# Substitutions in a minibinder against a Peptostreptococcaceae metal-binding protein

The target was a metal-binding protein from Peptostreptococcaceae, or possibly one domain of it.

Target sequence: MHSILDISKKYNIDAHVIKVDDIVVENRVYLKCAYGCKDFGKRLNCPPNIISIDEFRKILKEYEKALILIEKCNISENSDINDSWDILRKESFKKMIQIEKAAFNQGYHFAHLLRAGSCNECEKCEDICKKPHLRRFSPESVGINLTKTLKNISIEIDYKDTNKINIIGILLLY

Starting binder sequence: SRARQLARELAEFAASEEARQLLREFRRAVRRAEERRERRTGESELTGEEYAEEFLKFIKRHRLGPRKAKLFIEFLLEN

Predicted structure:
């Protein structure tokens, strides 16, 4: 555990140890995917191409601890936030996948990252994933209400601070 | 900035009577759908897909455009 937190700190990624019981899963979160995301049905990490929310609840019960991983990225006030989001979350994912790998190498053999947003590792998805070693669900795609989850653990994100983008992943640890 | 405009838009929507009325109406629609499901199957809780079906009916009934529908989803998930 301690060396995973040290690696996260070296990447300038805040890591918060949580109990899996603090993670809020709600079926209505599906609406954010179905009506709020341009990649719904188009990426192999998005519904309906992934496990159901109920299947994820069963998986989640096999864990006790997770890390909330937060990278706070500064952007200029005049930047297009959507373009910055896509670039920054892809770069953040490279770091977070290394944290997952470090956890695996330290004996957490079921460590599993939920990544920020839809997969953007390929230009488009085919019927079978071309990069299965990088395929990761997002928290919202499996029904996690991130806002309520962060509230449960008293982590406040100032969404009104438009000079920052918060890239949030969840590492299921043990 | 555009991000500040979006945050203001959500805050204005969340404070509005329209948002509160839409929330009450959607919760009512969900309760009715849960009652129908329970009579049919013995289980009340809607799946994600069933929520999406109810939401489609809801946005058509209330004539919500795509932008307002997204604002409402953000508001809904906070409540």
């Amino acid at each position: 555990m301690h060396s995973i937190l040290d690696i996260s700190k070296k990447y300038n990624i805040d890591a918060h140890v949580i109990k899996v019981d603090d993670i809020v899963v709600e079926n209505r979160v599906y609406l954010k995917c179905a009506y709020g995301c341009k990649d719904f049905g188009k990426r192999l990490n998005c519904p309906p191409n992934i496990i159901s929310i109920d299947e994820f609840r069963k998986i989640l019960k096999e864990y006790e601890k997770a890390l909330i991983l937060i990278e706070k990225c500064n952007i200029s006030e005049n930047s297009d936030i959507n373009d910055s989001w896509d670039i920054l979350r892809k770069e953040s994912f490279k770091k977070m996948i290394q944290i997952e790998k470090a956890a695996f190498n330290q004996g957490y053999h079921f460590a599993h990252l939920l990544r920020a947003g839809s997969c953007n590792e390929c230009e488009k998805c085919e019927d079978i994933c071309k990069k299965p070693h990088l395929r990761r669900f997002s928290p919202e795609s499996v029904g996690i209400n991130l806002t309520k989850t962060l509230k449960n653990i008293s982590i406040e994100i100032d969404y009104k601070d438009t000079n920052k983008i918060n890239i949030i992943g969840i590492l299921l640890l043990y | 900035s555009r991000a500040r405009q979006l945050a203001r838009e959500l805050a204005e929507f969340a404070a509005s009577e329209e948002a509160r009325q839409l929330l009450r109406e959607f919760r009512r629609a969900v309760r009715r759908a849960e009652e129908r499901r329970e009579r049919r199957t013995g289980e009340s809780e809607l799946t994600g897909e069933e929520y999406a079906e109810e939401f489609l009916k809801f946005i058509k009934r209330h004539r919500l455009g795509p932008r307002k529908a997204k604002l409402f989803i953000e508001f809904l998930l906070e409540n």

All structures and effects on binding came from computational prediction, and none was measured.

## Ser1Gly

The Ser1Gly variant was predicted to keep the affinity of the starting design, which remained the baseline. Ser1, at the binder's N-terminus, only grazed target Thr162, and glycine made no stable contact. There was apparently little to lose by removing this side chain.

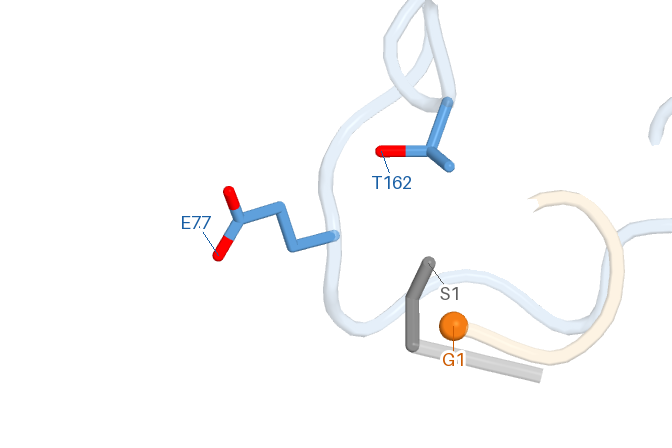
Ser1Gly near target Glu77 and Thr162, with the old side chain in gray, the new one in orange and target residues in blue. Each close-up shows one of several predicted models, with close polar atoms joined by dashes; some don't hold up in repeat predictions, and the text doesn't count them.

## Thr47Glu

Predicted binding decreased with Thr47Glu, and the substitution was dropped. In a binder loop, Thr47 lightly touched target Asn27. Glutamate brought a negative charge close to target Asp54, and binder Tyr51 lost its packing against target Leu31. Repulsion between the two carboxylates may have disturbed the neighboring interface.

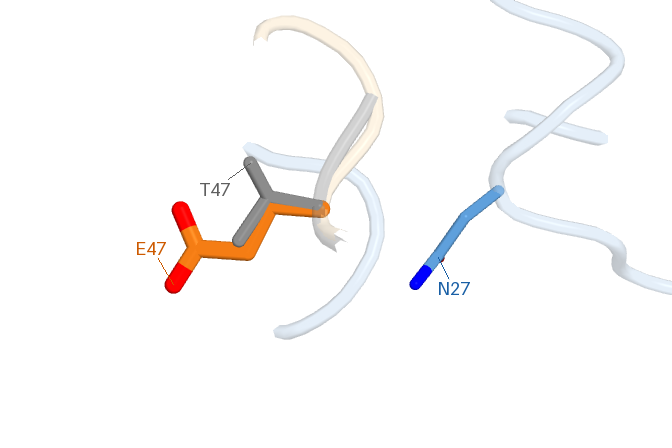
Thr47Glu with target Asn27.

## Leu56Lys

Introduced into this binder, Leu56Lys was a predicted improvement and became part of the baseline. Leucine and lysine at this position in binder helix 3 both made only marginal contact with target Tyr35, so the contacts did not explain the gain.

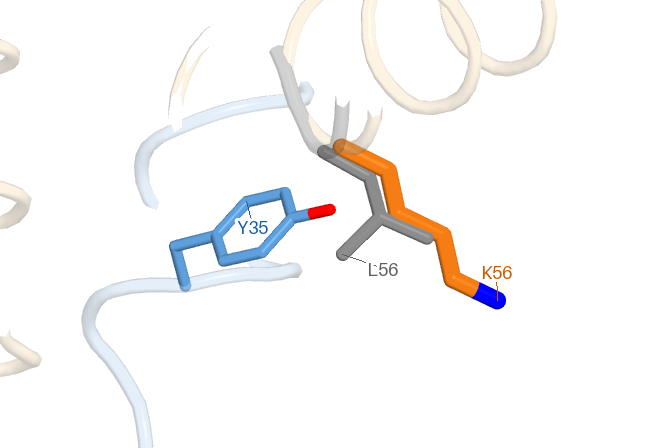
Leu56Lys with target Tyr35.

## Leu76Glu

The Leu76Glu variant was predicted to lose much of its affinity and was rejected. Leu76, in binder helix 4, formed a backbone hydrogen bond to target Arg28. Glutamate kept that bond and added packing and a salt bridge with the same arginine, which also gained a backbone hydrogen bond with binder Leu77.

However, binder Arg27 now lay close to the like charge of target Arg28, and binder Lys70 lost its contact with target Gly36. Those changes, or the cost of stripping water from a carboxylate, may have outweighed the salt bridge.

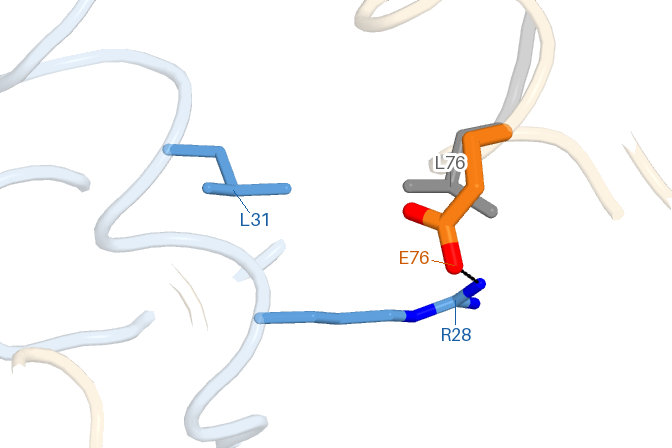
Leu76Glu with target Arg28 and Leu31.

## Leu77Arg

For Leu77Arg, the predicted change in binding was a large decrease, and leucine was retained. Leu77, in binder helix 4, lay against target Arg28, Val29 and Lys32 and formed a backbone hydrogen bond to target Asn145. The arginine variant could not be placed reliably on the target, so its contacts were uncertain. A positive charge would plausibly fit poorly between a valine and two basic residues.

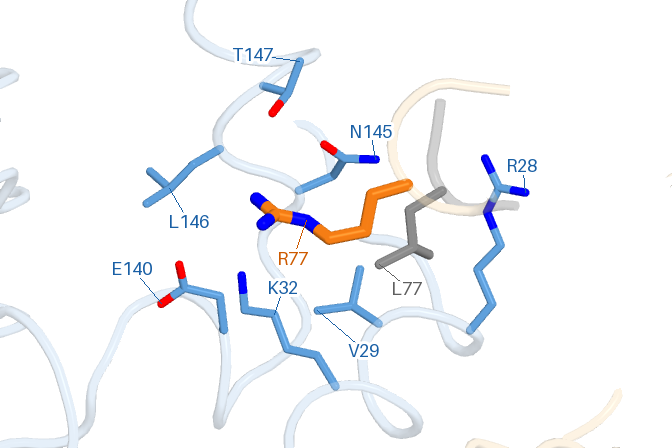
Leu77Arg with target Arg28, Val29, Lys32, Glu140, Asn145, Leu146 and Thr147.

## Tyr51Arg

Tyr51Arg was a major setback for predicted binding and was discarded. From binder helix 3, Tyr51 rested against target Asn27, Arg28 and Leu31. Arginine retained only the contact with Arg28, and binder Lys70 no longer reached target Gly36. A flexible, charged side chain was probably a poor replacement for the broad face of an aromatic ring.

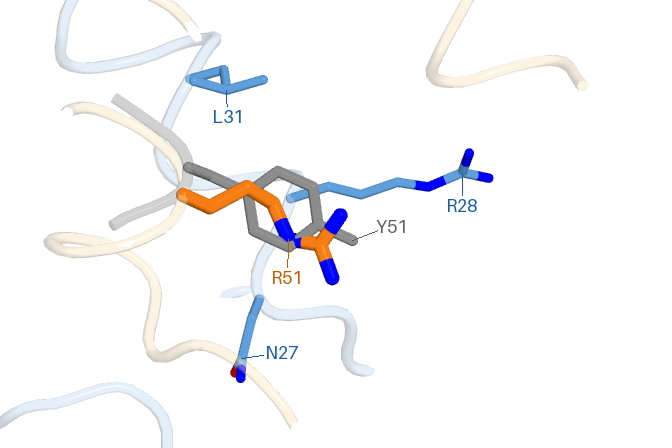
Tyr51Arg with target Asn27, Arg28 and Leu31.

## Lys56Asn

The Lys56Asn variant was predicted to lose affinity, so lysine stayed in the baseline. Both residues merely brushed target Tyr35, although the contact between binder Lys70 and target Gly36 disappeared. Asparagine favors helices less than lysine or leucine does and may have unsettled binder helix 3, but the local contacts gave no clear cause.

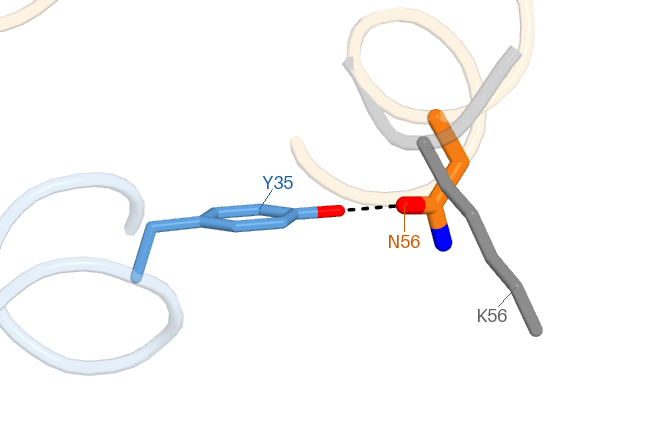
Lys56Asn with target Tyr35.

## Gly48Leu

Computed binding fell sharply with Gly48Leu, which was not kept. Gly48, early in binder helix 3, made slight contact with target Asn27 and Tyr30. Leucine packed against both and against target Ile53, but interactions were lost elsewhere: the hydrogen bonds from binder Arg4 to target Thr162 and from binder Glu45 to target Asn27, and the packing of binder Phe26 against target Leu31. These scattered losses suggested that the added bulk had shifted the binder on the target.

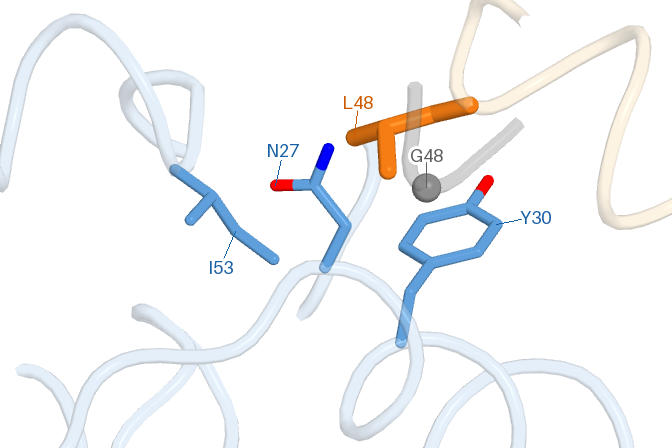
Gly48Leu with target Asn27, Tyr30 and Ile53.

## Ile59Lys

In this binder, Ile59Lys improved predicted binding and joined Leu56Lys in the baseline. Ile59, in binder helix 3, packed against target Tyr35, whereas lysine scarcely met the ring. Reduced contact did not account for the gain, although a polar side chain may have suited this position if it was partly exposed to solvent.

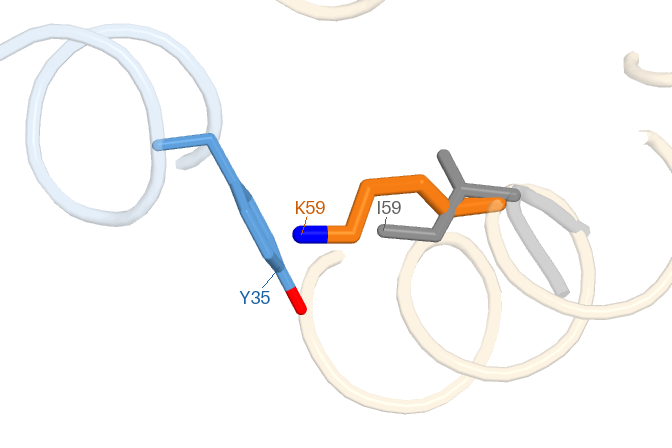
Ile59Lys with target Tyr35.

## Leu76Arg

The Leu76Arg variant was predicted to bind far more weakly than the baseline and was rejected. Arginine lay against target Arg28, bringing two positive charges together, and the backbone hydrogen bond made by Leu76 was lost. Binder Ala3 also lost contact with target Ile81. Repulsion probably contributed, but glutamate had also fared badly, suggesting that this position tolerated neither charge.

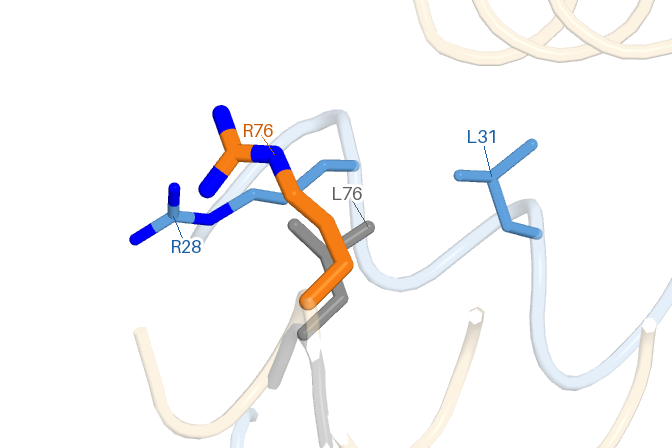
Leu76Arg with target Arg28 and Leu31.

## Leu76Tyr

Predicted binding was essentially unchanged by Leu76Tyr, and the baseline kept leucine. Tyrosine preserved the backbone hydrogen bond to target Arg28 and packed against target Arg28 and Leu31, while binder Leu77 gained a backbone hydrogen bond to that arginine. The added contacts brought no advantage, but the tolerance of a large ring suggested that charge, more than size, had hurt the other variants here.

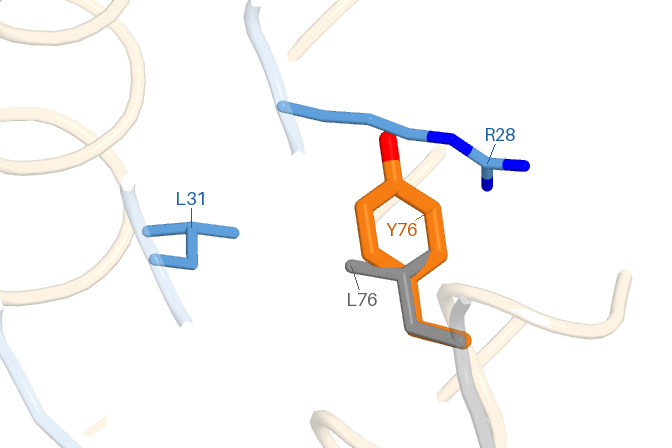
Leu76Tyr with target Arg28 and Leu31.

## Ala7Arg

Introduced into binder helix 1, Ala7Arg was neutral for predicted binding and was not adopted. Alanine had no persistent contact with the target. The longer arginine reached target Tyr159, packing against it and forming a hydrogen bond to its backbone. The cost of immobilizing a flexible side chain may have offset these interactions.

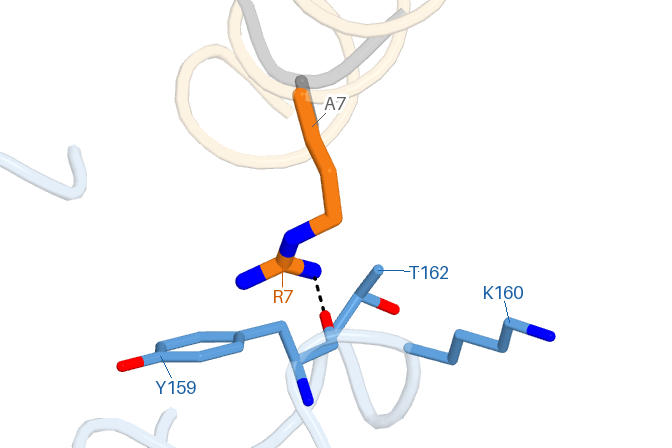
Ala7Arg with target Tyr159, Lys160 and Thr162.

## Lys70Pro

The Lys70Pro variant was predicted to match the affinity of the baseline, which stayed as it was. Lys70, in binder helix 4, lightly touched target Gly36, and proline made a similarly faint contact with target Tyr35. Proline often disrupts helices, but its location near the start of this one may have made it tolerable.

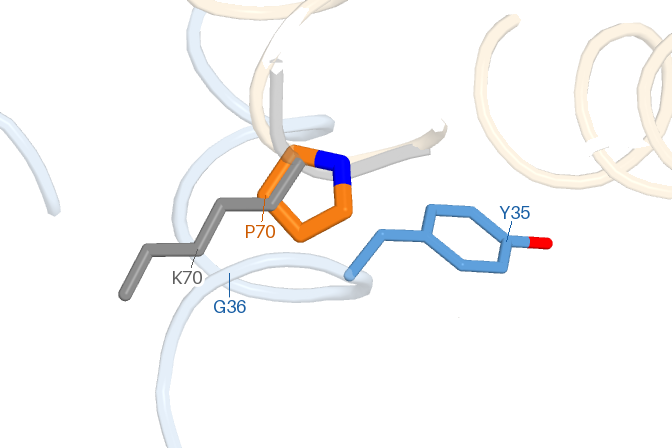
Lys70Pro with target Tyr35 and Gly36.

## Glu45Ser

No appreciable change in binding was computed for Glu45Ser, and glutamate was retained. From a binder loop, Glu45 formed a hydrogen bond to target Asn27, while the shorter serine made no lasting contact. The bond therefore seemed dispensable, perhaps because water could satisfy the same polar groups.

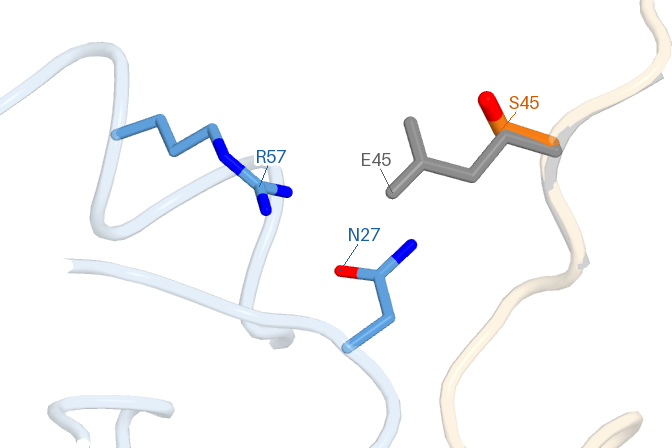
Glu45Ser with target Asn27 and Arg57.

## Ile73Leu

Ile73Leu was a severe setback for predicted binding and was discarded. Ile73, in binder helix 4, fitted against target Leu31, Lys32 and Tyr35, and leucine kept only Leu31 and Tyr35. Binder Ala52 gained packing against target Tyr35, but the salt bridge from binder Glu74 to target Lys32 was lost. So were the contacts of binder Phe26 with target Leu31 and binder Leu77 with target Val29. Because the two side chains are isomers, the result pointed to shape: moving the branch point probably disturbed a close fit.

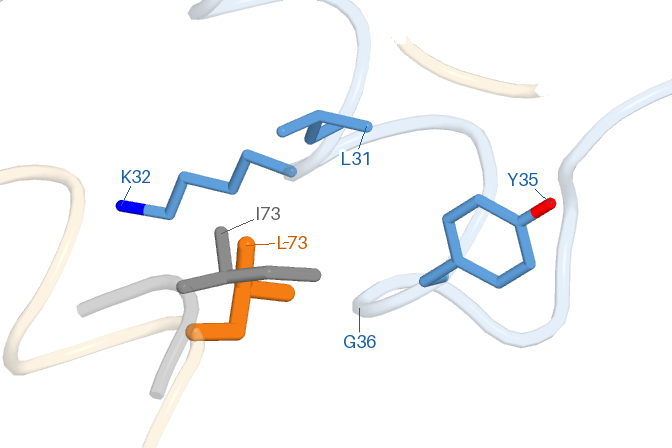
Ile73Leu with target Leu31, Lys32, Tyr35 and Gly36.

## Leu77Tyr

The Leu77Tyr variant was predicted to suffer a large loss of affinity and was not carried forward. Like leucine, tyrosine packed against target Arg28, Val29 and Lys32, and it added hydrogen bonds to their backbone. The backbone hydrogen bond to target Asn145, however, was gone. Together with the arginine result, this suggested a site suited to a compact nonpolar residue and unable to accommodate longer side chains with polar ends.

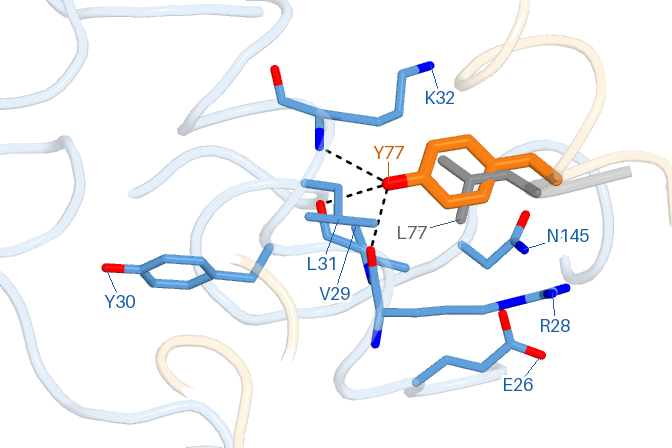
Leu77Tyr with target Glu26, Arg28, Val29, Tyr30, Leu31, Lys32 and Asn145.

## Tyr51Glu

The modelled effect of Tyr51Glu was a steep decrease in binding, so tyrosine remained. Glutamate packed against target Arg28 and formed a salt bridge with it, but gave up the ring's contacts with target Asn27 and Leu31. Binder Leu76 exchanged its backbone hydrogen bond to target Arg28 for packing, and binder Ala3 lost contact with target Ile81. Arginine at position 51 had forfeited the same ring contacts, implying that neither charge could replace aromatic packing.

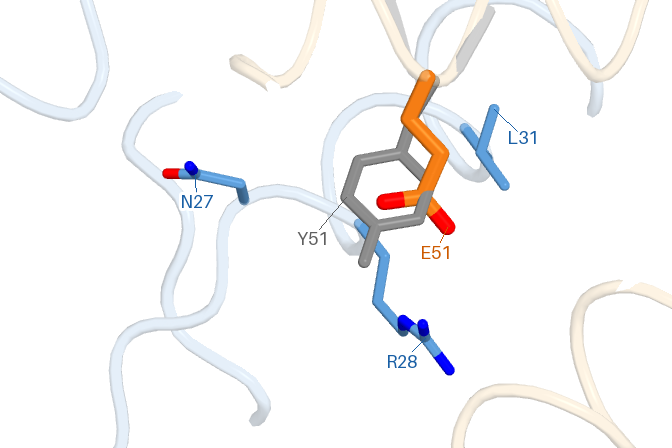
Tyr51Glu with target Asn27, Arg28 and Leu31.

## Lys56Leu

Introduced into the baseline, Lys56Leu was a neutral change for predicted binding, and lysine was kept. Lys56 by this stage formed a backbone hydrogen bond to target Tyr35, whereas the restored leucine only skimmed that residue. The earlier advantage of lysine thus did not reappear with Lys59 present. It may have depended on the surrounding sequence, or reflected variation between predictions.

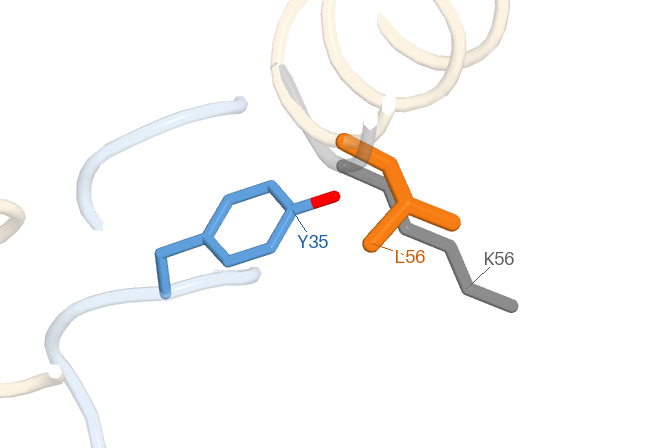
Lys56Leu with target Tyr35.

## Best design

The best design carried Leu56Lys + Ile59Lys. It was predicted to bind better than the starting design, and its interface was modelled with confidence.

Final binder sequence: SRARQLARELAEFAASEEARQLLREFRRAVRRAEERRERRTGESELTGEEYAEEFKKFKKRHRLGPRKAKLFIEFLLEN

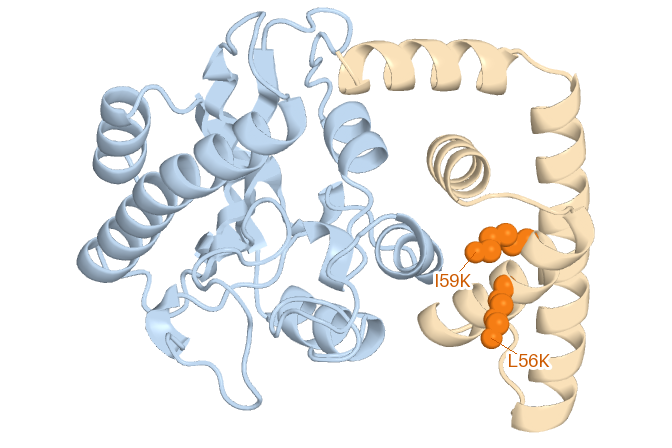
The final complex, with the target in pale blue, the binder in pale orange and the side chains that differ from the start as orange spheres.

## What the predictions favored against this target

The modelled interface centered on the target's helical stretch from Asn27 to Tyr35. The predictions favored an aromatic ring at binder position 51, covering target Asn27, Arg28 and Leu31; isoleucine at 73, against target Leu31, Lys32 and Tyr35; and leucine at 77, against target Arg28, Val29 and Lys32. Binder position 76 accepted uncharged leucine or tyrosine, and position 48 did better with glycine than with bulky leucine. Binder Phe26 and Phe55 also packed against target Leu31, and binder Glu74 paired with target Lys32, but these residues were never varied.

Beside target Tyr35, lysine was favored at binder position 59 and, less certainly, at 56. The substitutions tried at binder positions 1, 7, 45 and 70 made little predicted difference.

The predictions argued against charged residues at binder positions 51 and 76, even those forming a salt bridge with target Arg28. They also disfavored an acidic residue at 47 near target Asp54, asparagine at 56, altered branching at 73 and larger side chains at 77. Overall, they favored preserving the close, largely nonpolar fit around target Leu31 over adding contacts at its expense.